The target was thioredoxin from Harpellales.

Target sequence: MSKLVAVNSVEEFHKVVNEGELVVVDFYAKWCGPCRLMMPKVEKFSKEFDTVKFIKVDVDENETIASSVGISAMPTFKFYKGGNIIDEVVGVNPGQLKTKIIEYMD

Starting binder sequence: GREEVERLIERLEEVKEELREEGLLNEEDAENMEKFFRWLRRRGLSRAKVEDLVRMQVRYSPPDNTREEVEEILERFEEVFRQ

Structure prediction before any mutation:
């Protein structure tokens, strides 16, 4: 079962990114081909790295969140720790994404 | 500048419609491409960045097309990038 959770409000987003050690945020859109390609890989990572919180944010449904973060390409994976963005991965780079998850989970 | 990028996107939309009419893009993919181009217009990106994002959208869309068809679609957009 996937542990990738959809987040649909500013309040929920801020609560989640401040809640745990590491949060990986998948910024995507339904029309985005590269996003659709990456989604199953992120779902797999969410099960494999079950101590890491994984959420997804649809930029069309959450324009305030996407604008405040400054999303200019998709997919964008933002790494949050203690409420702060500490890194990102852009595009179809599952190896890089996995490497950074491992780096920051500890 | 911005006018150049707008003209670029306008031409890309024309090519997208040609590809749909030729059967290389199905209705869903053409609609997704239209939404993608609309999003690109709002971003204020350089021409080079727009071209890179279009390449990514074409190369990494889930495949209803063969690899040969994807390369044909990409080449049609690359022709626009060259002019």
């Amino acid at each position: 079962m996937s542990k990738l959770v959809a987040v649909n409000s500013v309040e929920e987003f801020h609560k989640v990114v401040n809640e745990g050690e590491l949060v990986v945020v998948d910024f995507y859109a339904k029309w985005c081909g590269p996003c659709r390609l990456m989604m199953p890989k992120v779902e797999k990572f969410s099960k494999e790295f079950d101590t890491v919180k994984f959420i997804k944010v649809d930029v069309d449904e959450n324009e305030t969140i996407a604008s405040s973060v400054g999303i200019s390409a998709m997919p964008t994976f933002k790494f949050y720790k203690g409420g702060n963005i500490i890194d990102e991965v852009v595009g179809v780079n599952p190896g890089q994404l996995k490497t950074k998850i491992i780096e920051y989970m500890d | 500048g911005r006018e150049e990028v707008e003209r670029l996107i306008e031409r890309l939309e024309e090519v997208k419609e040609e590809l749909r009419e030729e059967g290389l893009l199905n209705e869903e993919d053409a609609e997704n491409m239209e939404k993608f181009f609309r999003w690109l217009r709002r971003r204020g990106l350089s021409r080079a960045k727009v071209e890179d994002l279009v390449r990514m959208q074409v190369r990494y869309s889930p495949p209803d097309n063969t690899r040969e068809e994807v390369e044909e679609i990409l080449e049609r957009f690359e022709e626009v990038f060259r002019q």

All structures and changes in binding described here were predicted by computation, and none was measured.

## Mutant 1: K35E/F36L

By the model's reckoning, the K35E/F36L mutant was a weaker binder than the starting design. Binder residues K35 and F36, in helix 2, had both rested against the target's W31, whereas the mutant could not be placed reliably on the target. Either the reversed charge or the smaller hydrophobic side chain may have disturbed the fit around that tryptophan.

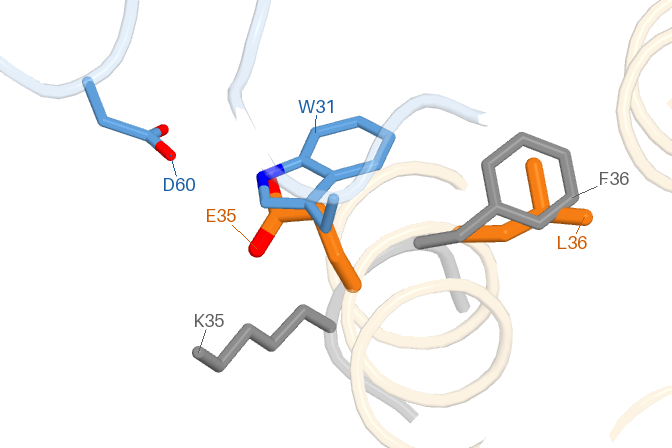
K35E/F36L near target W31 and D60, laid onto the earlier design's pose, with old side chains gray, new ones orange and target residues blue. In every panel, a dashed line is a polar contact in that particular model; the discussion ignores those that don't recur across predictions.

## Mutant 2: R43Y/Q57Y

The R43Y/Q57Y mutant was expected to bind much more weakly than the starting design. Binder R43, in helix 2, had hydrogen-bonded to the backbone of target I71, and binder Q57, in helix 3, to that of target W31 and G33. With the tyrosines, no dependable pose emerged. Rigid rings may be poor substitutes for flexible side chains that reach backbone groups, although the two edits could not be judged separately.

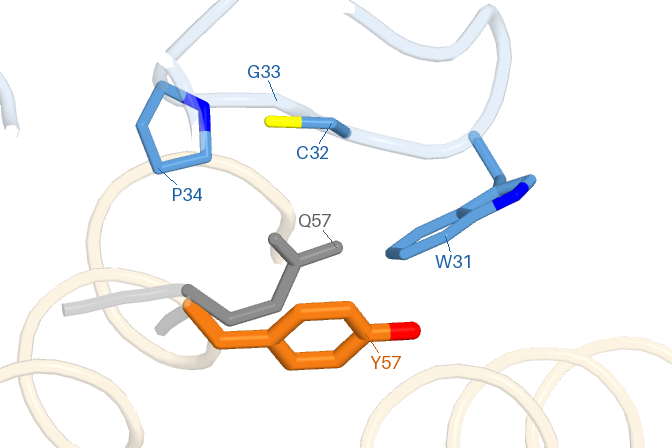
Q57Y with target W31, C32, G33 and P34.

## Mutant 3: N32D

With N32D installed, the binder was predicted to be about equivalent to the starting design, which was retained. Like the asparagine, the similarly shaped aspartate in helix 2 lay against target W31, and it added a salt bridge to target R36. Exposed salt bridges often repay little more than the cost of displacing water, which might explain the lack of gain.

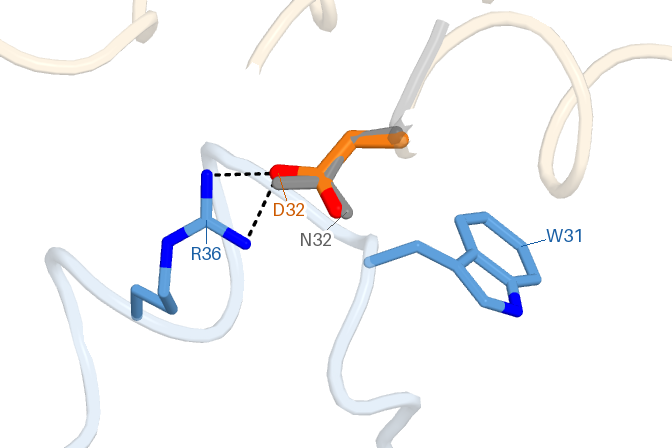
N32D with target W31 and R36.

## Mutant 4: F36M/K49Q

The model rated the F36M/K49Q mutant a stronger binder than the starting design, and both edits were carried forward. Binder M36 kept the contact with target W31, while position 49, in helix 3, went from grazing target A73 to grazing S72. Elsewhere, binder W39 gained target V59 and lost A73, binder R42 formed a salt bridge with target E63, and binder L45 met target S72. A flexible methionine may have let helix 2 settle differently, but the glutamine could also have contributed.

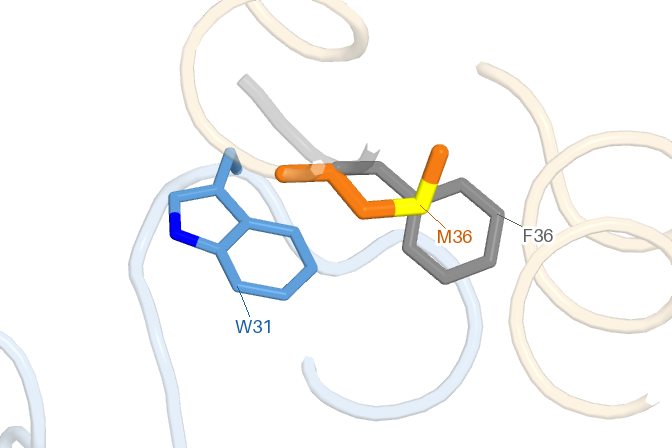
F36M with target W31.

## Mutant 5: W39F

The W39F mutant was expected to bind far more weakly than the best design so far, now mutant 4. Binder W39, in helix 2, had lain against target W31, V59 and M74, and its replacement left the binding pose uncertain. Phenylalanine is aromatic but smaller, and it probably filled this hydrophobic patch less completely.

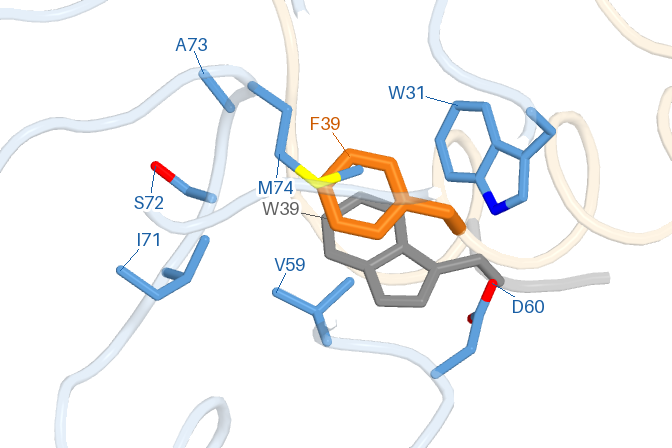
W39F with target W31, V59, D60, I71, S72, A73 and M74.

## Mutant 6: N32Q/K35R

With N32Q/K35R in place, the binder was predicted to be greatly inferior to the best design so far. Binder N32 and K35 had both touched target W31, and the mutant had no trustworthy pose. Each edit preserved the general chemistry while enlarging the side chain, so crowding near the tryptophan was one possible cause.

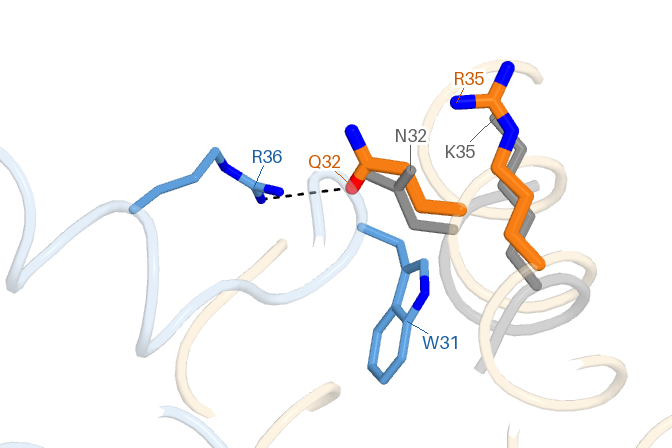
N32Q/K35R with target W31 and R36.

## Mutant 7: Q49I

By the model's reckoning, the Q49I mutant was a much weaker binder than the best design so far. Binder Q49 had only brushed target S72, yet with isoleucine the complex could not be modelled reliably. So faint a contact did not explain the loss, though this position may suit long polar side chains better than a branched hydrophobic one.

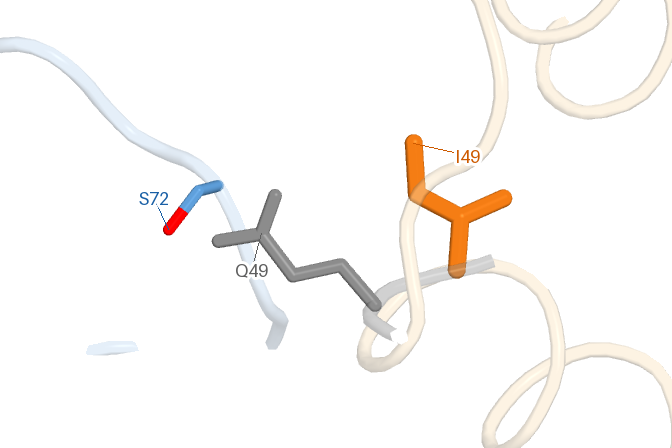
Q49I near target S72, laid onto the earlier design's pose.

## Mutant 8: K16V

The K16V mutant was expected to bind more tightly than the best design so far, and the edit was kept. Neither lysine nor valine at this position in helix 1 touched the target consistently, and binder L53 lost its packing against target W31. The contacts therefore did not account for the gain, which may have arisen indirectly through the binder's own fold.

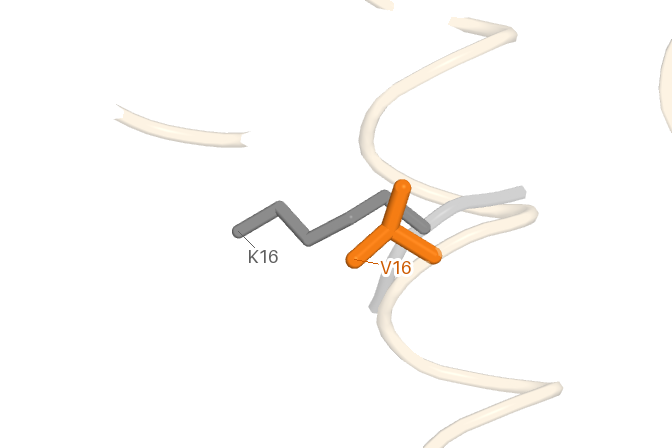
K16V, with no target residue close enough to be drawn.

## Mutant 9: M56L

With M56L installed, the binder was predicted to be far inferior to the best design so far, now mutant 8. Binder M56, in helix 3, had lightly touched target P34 and V92, whereas leucine lightly touched P34 and M74. This small shift hardly explained the size of the effect, although a branched side chain may have fitted less easily than the pliable methionine.

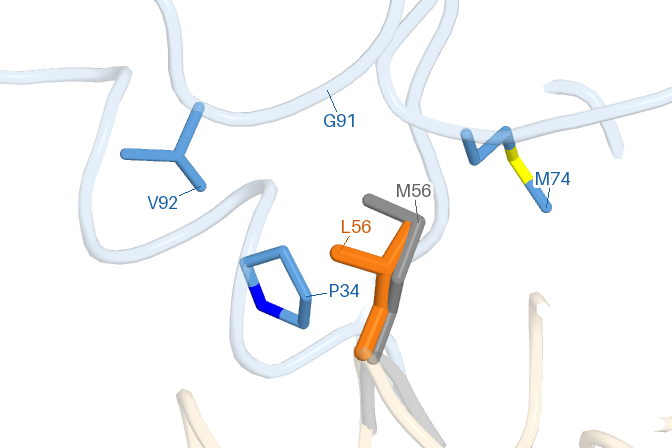
M56L with target P34, M74, G91 and V92.

## Mutant 10: M36I/R43Y

The model judged the M36I/R43Y mutant a far weaker binder than the best design so far. Binder M36 had rested on target W31, and binder R43 had hydrogen-bonded to target S67 and the backbone of I71. No convincing pose was found for the mutant. Both designs containing R43Y had now fared badly, which suggested a need for arginine's hydrogen bonds, but each carried a second edit, here a β-branched residue within a helix.

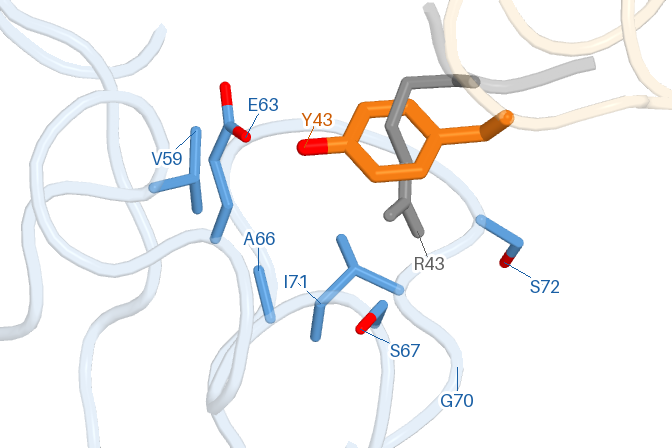
R43Y with target V59, E63, A66, S67, G70, I71 and S72.

## Mutant 11: W39I/R42N

The W39I/R42N mutant was expected to bind much more weakly than the best design so far. Binder W39 had covered target W31, V59, S72 and M74, while binder R42, also in helix 2, had formed salt bridges with target D60 and E63. The mutant's placement was unreliable, plausibly because it gave up both a broad ring and a positive charge facing an acidic patch.

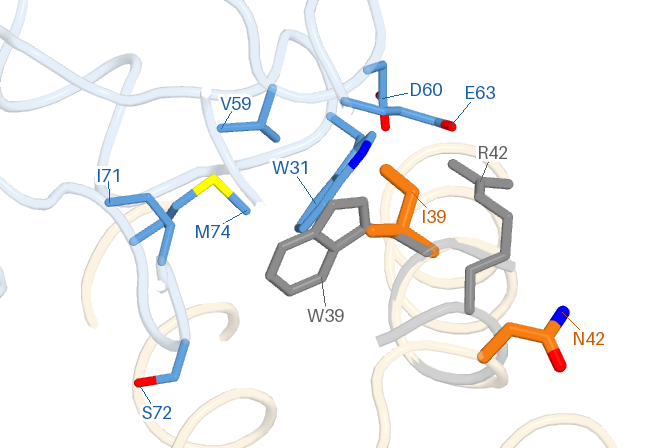
W39I/R42N near target W31, V59, D60, E63, I71, S72 and M74, laid onto the earlier design's pose.

## Mutant 12: W39Y/R42T

Carrying W39Y/R42T, the binder was predicted to be greatly inferior to the best design so far. Binder Y39 still touched target W31, S72 and M74 and added a hydrogen bond to the S72 backbone, but missed V59. Binder T42 made no lasting contact in place of the two salt bridges. Binder R43 came to rest against target S72 but lost its bond to S67, and binder L45 left S72. The new hydrogen bond apparently could not offset these losses.

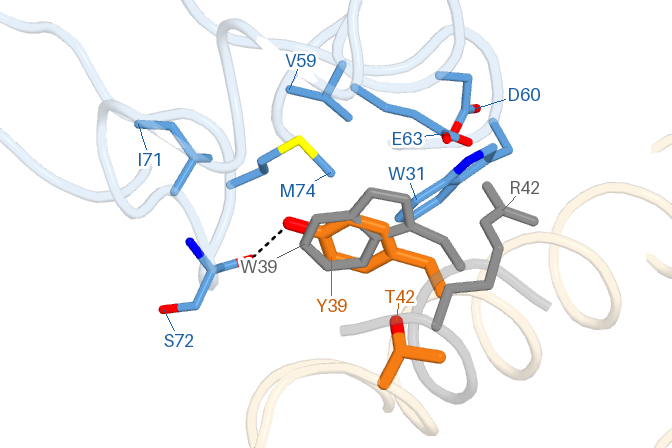
W39Y/R42T with target W31, V59, D60, E63, I71, S72 and M74.

## Mutant 13: N32I

By the model's reckoning, the N32I mutant was a far weaker binder than the best design so far. Binder N32 had lain against target W31, but isoleucine yielded no dependable pose. Since aspartate had been tolerated, the position seemed to prefer a small polar side chain, despite its aromatic neighbor.

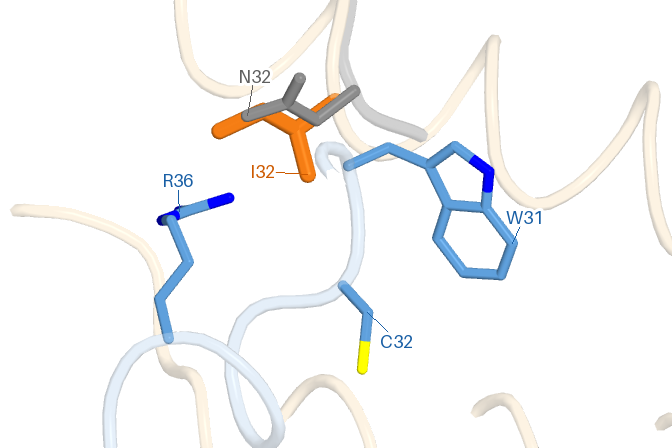
N32I near target W31, C32 and R36, laid onto the earlier design's pose.

## Mutant 14: R42K/Y60V

The R42K/Y60V mutant was expected to bind more weakly than the best design so far. Binder K42 kept the salt bridge to target E63 but not to D60. In helix 3, binder Y60 had covered target P34, L37 and V92, whereas valine touched G33, P34 and L37. Binder W39 gained target A73, and binder R43 lost its bond to target S67. Both replacements reached less far, and either could have caused the decline.

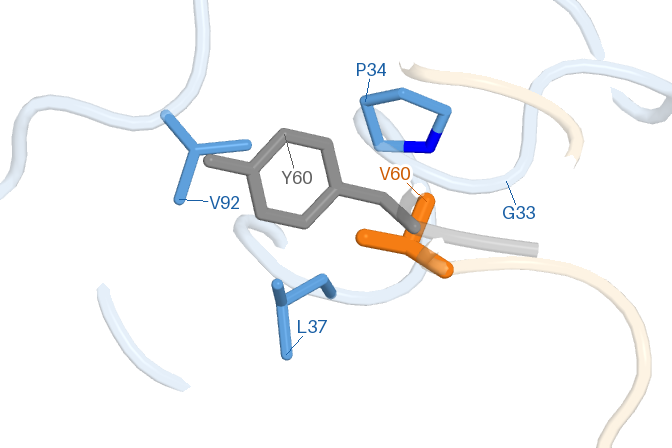
Y60V with target G33, P34, L37 and V92.

## Mutant 15: K35W/L45D

With K35W/L45D installed, the binder was predicted to be far inferior to the best design so far. Binder K35 had lain along target W31, and binder L45, in a loop, against target S72. The mutant could not be positioned with any certainty. A bulky ring might have crowded the target's tryptophan, or aspartate might have placed a charge where leucine had provided nonpolar packing.

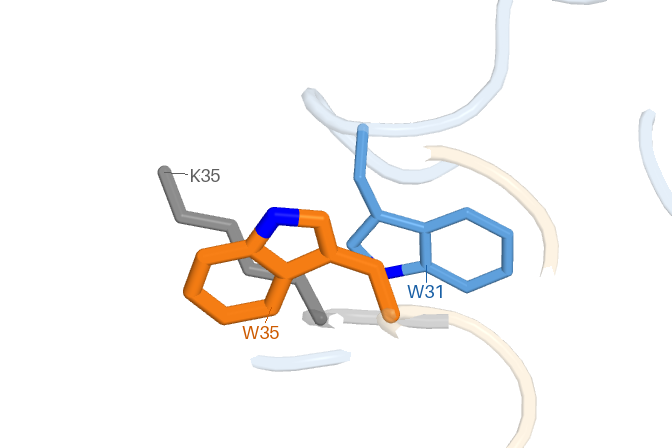
K35W with target W31.

## Mutant 16: K35R/W39F

The model rated the K35R/W39F mutant a weaker binder than the best design so far. Binder R35 stayed against target W31, and binder F39 retained target W31, V59 and M74 but not S72. Binder R42 gained packing against target E63, while binder R43 lost its bond to target S67. The smaller ring again seemed a likely liability. The decline was milder than with W39F alone, but this mutant also carried K16V, so the difference could not be credited to the arginine.

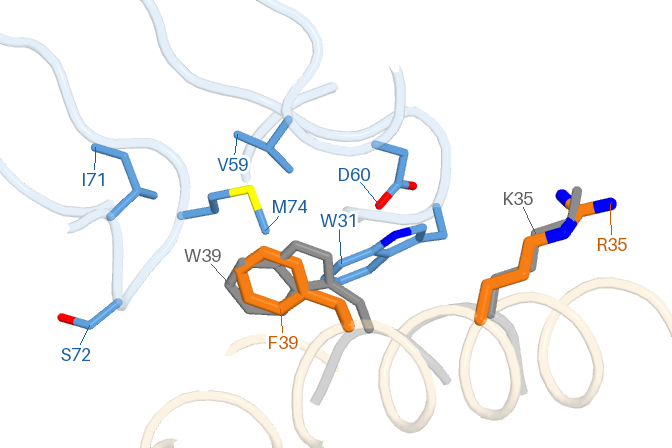
W39F/K35R with target W31, V59, D60, I71, S72 and M74.

## Mutant 17: N32D/L53M

The N32D/L53M mutant was expected to bind far more tightly than the best design so far, and both edits were carried forward. Binder D32 stayed against target W31 and again formed a salt bridge with target R36. In helix 3, binder L53 had grazed target S72 and M74, whereas methionine grazed W31, C32 and M74. N32D alone had made little difference to the starting design, so the gain may have come from methionine's flexible fit, from the pair together, or from aspartate acting differently alongside the intervening edits.

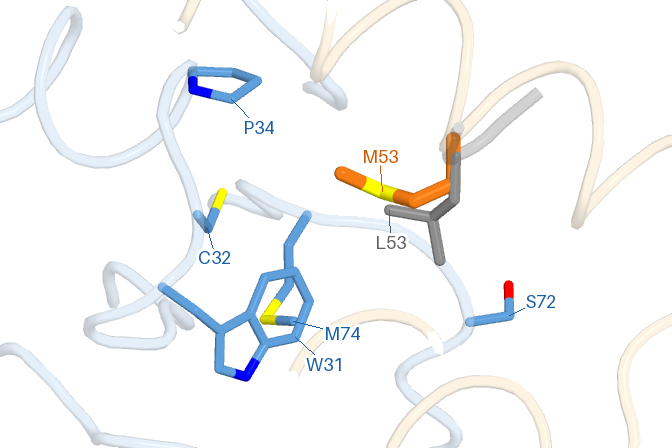
L53M with target W31, C32, P34, S72 and M74.

## Mutant 18: M36F

With M36F restoring the original residue, the binder was predicted to be greatly inferior to the best design so far, now mutant 17. Both side chains touched target W31. Binder Q57 gained packing against target C32, and binder S61 a hydrogen bond to target R36, but binder W39, R42 and R43 lost their contacts with target V59, E63 and S67, respectively. The rigid ring seemed to shift helix 2, supporting a role for methionine in the gain seen with mutant 4.

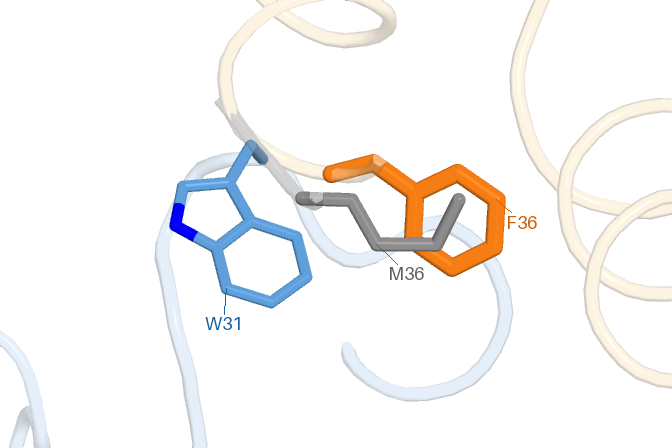
M36F with target W31.

## Mutant 19: D32E/M53W

By the model's reckoning, the D32E/M53W mutant was a much weaker binder than the best design so far. Binder E32 preserved the contact with target W31 and the salt bridge to R36. Binder W53 replaced methionine's light touches with packing against target W31, A73 and M74 and a hydrogen bond to the S72 backbone. However, binder R43 lost its bond to target S67, and binder M56 lost contact with target G91. The large ring may have displaced its neighbors, although a cost from the longer glutamate could not be excluded.

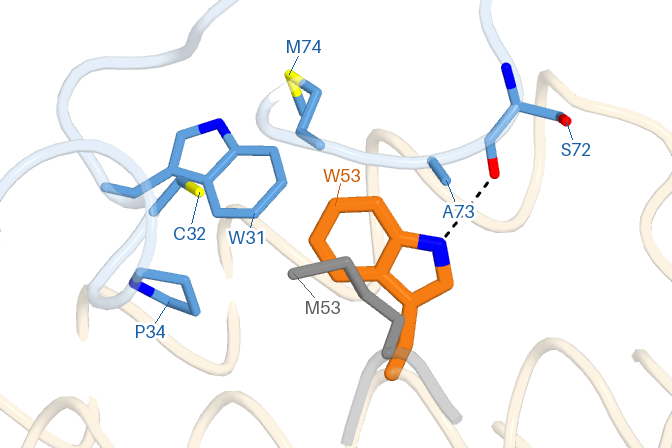
M53W with target W31, C32, P34, S72, A73 and M74.

## The final design

The best design overall was mutant 17, which carried K16V/N32D/F36M/K49Q/L53M. It had a confidently modelled interface and was predicted to bind far more strongly than the starting design.

Final binder sequence: GREEVERLIERLEEVVEELREEGLLNEEDAEDMEKMFRWLRRRGLSRAQVEDMVRMQVRYSPPDNTREEVEEILERFEEVFRQ

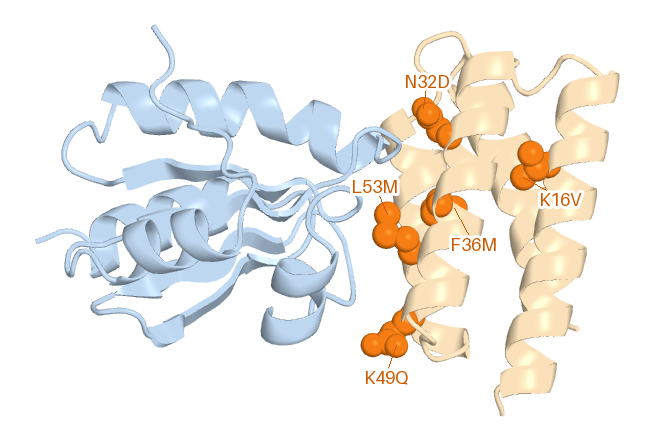
The final complex, with the target pale blue, the binder pale orange and the side chains that differ from the start as orange spheres.

## What the target asks of a binder

The predictions favored a binder that surrounded target W31 with a short acidic residue at position 32, also paired with target R36, a lysine at 35, a flexible methionine at 36 and a tryptophan at 39 extending over target V59, S72 and M74. Beside these, the preferred design had arginine at 42 for target D60 and E63, arginine at 43 for target S67 and the I71 backbone, and leucine at 45 against target S72, though these three were only ever changed alongside other edits.

In helix 3, the favored arrangement placed methionine at 56 against target P34 and G91, and tyrosine at 60 over target P34, L37 and V92. Binder Q57 hydrogen-bonded to the backbone of target W31 and G33, and binder S61 to that of G33. Methionine at 53 and, away from the interface, valine at 16 completed the preferred combination.

The predictions argued against shrinking binder W39, against isoleucine at 32 or 49, and against phenylalanine at 36 or leucine at 56. Mutants that introduced large rings at 35, 43, 53 or 57 also fared badly, though always with a second edit. Overall, the modelling favored side chains that fitted without disturbing their neighbors over those that simply added contacts.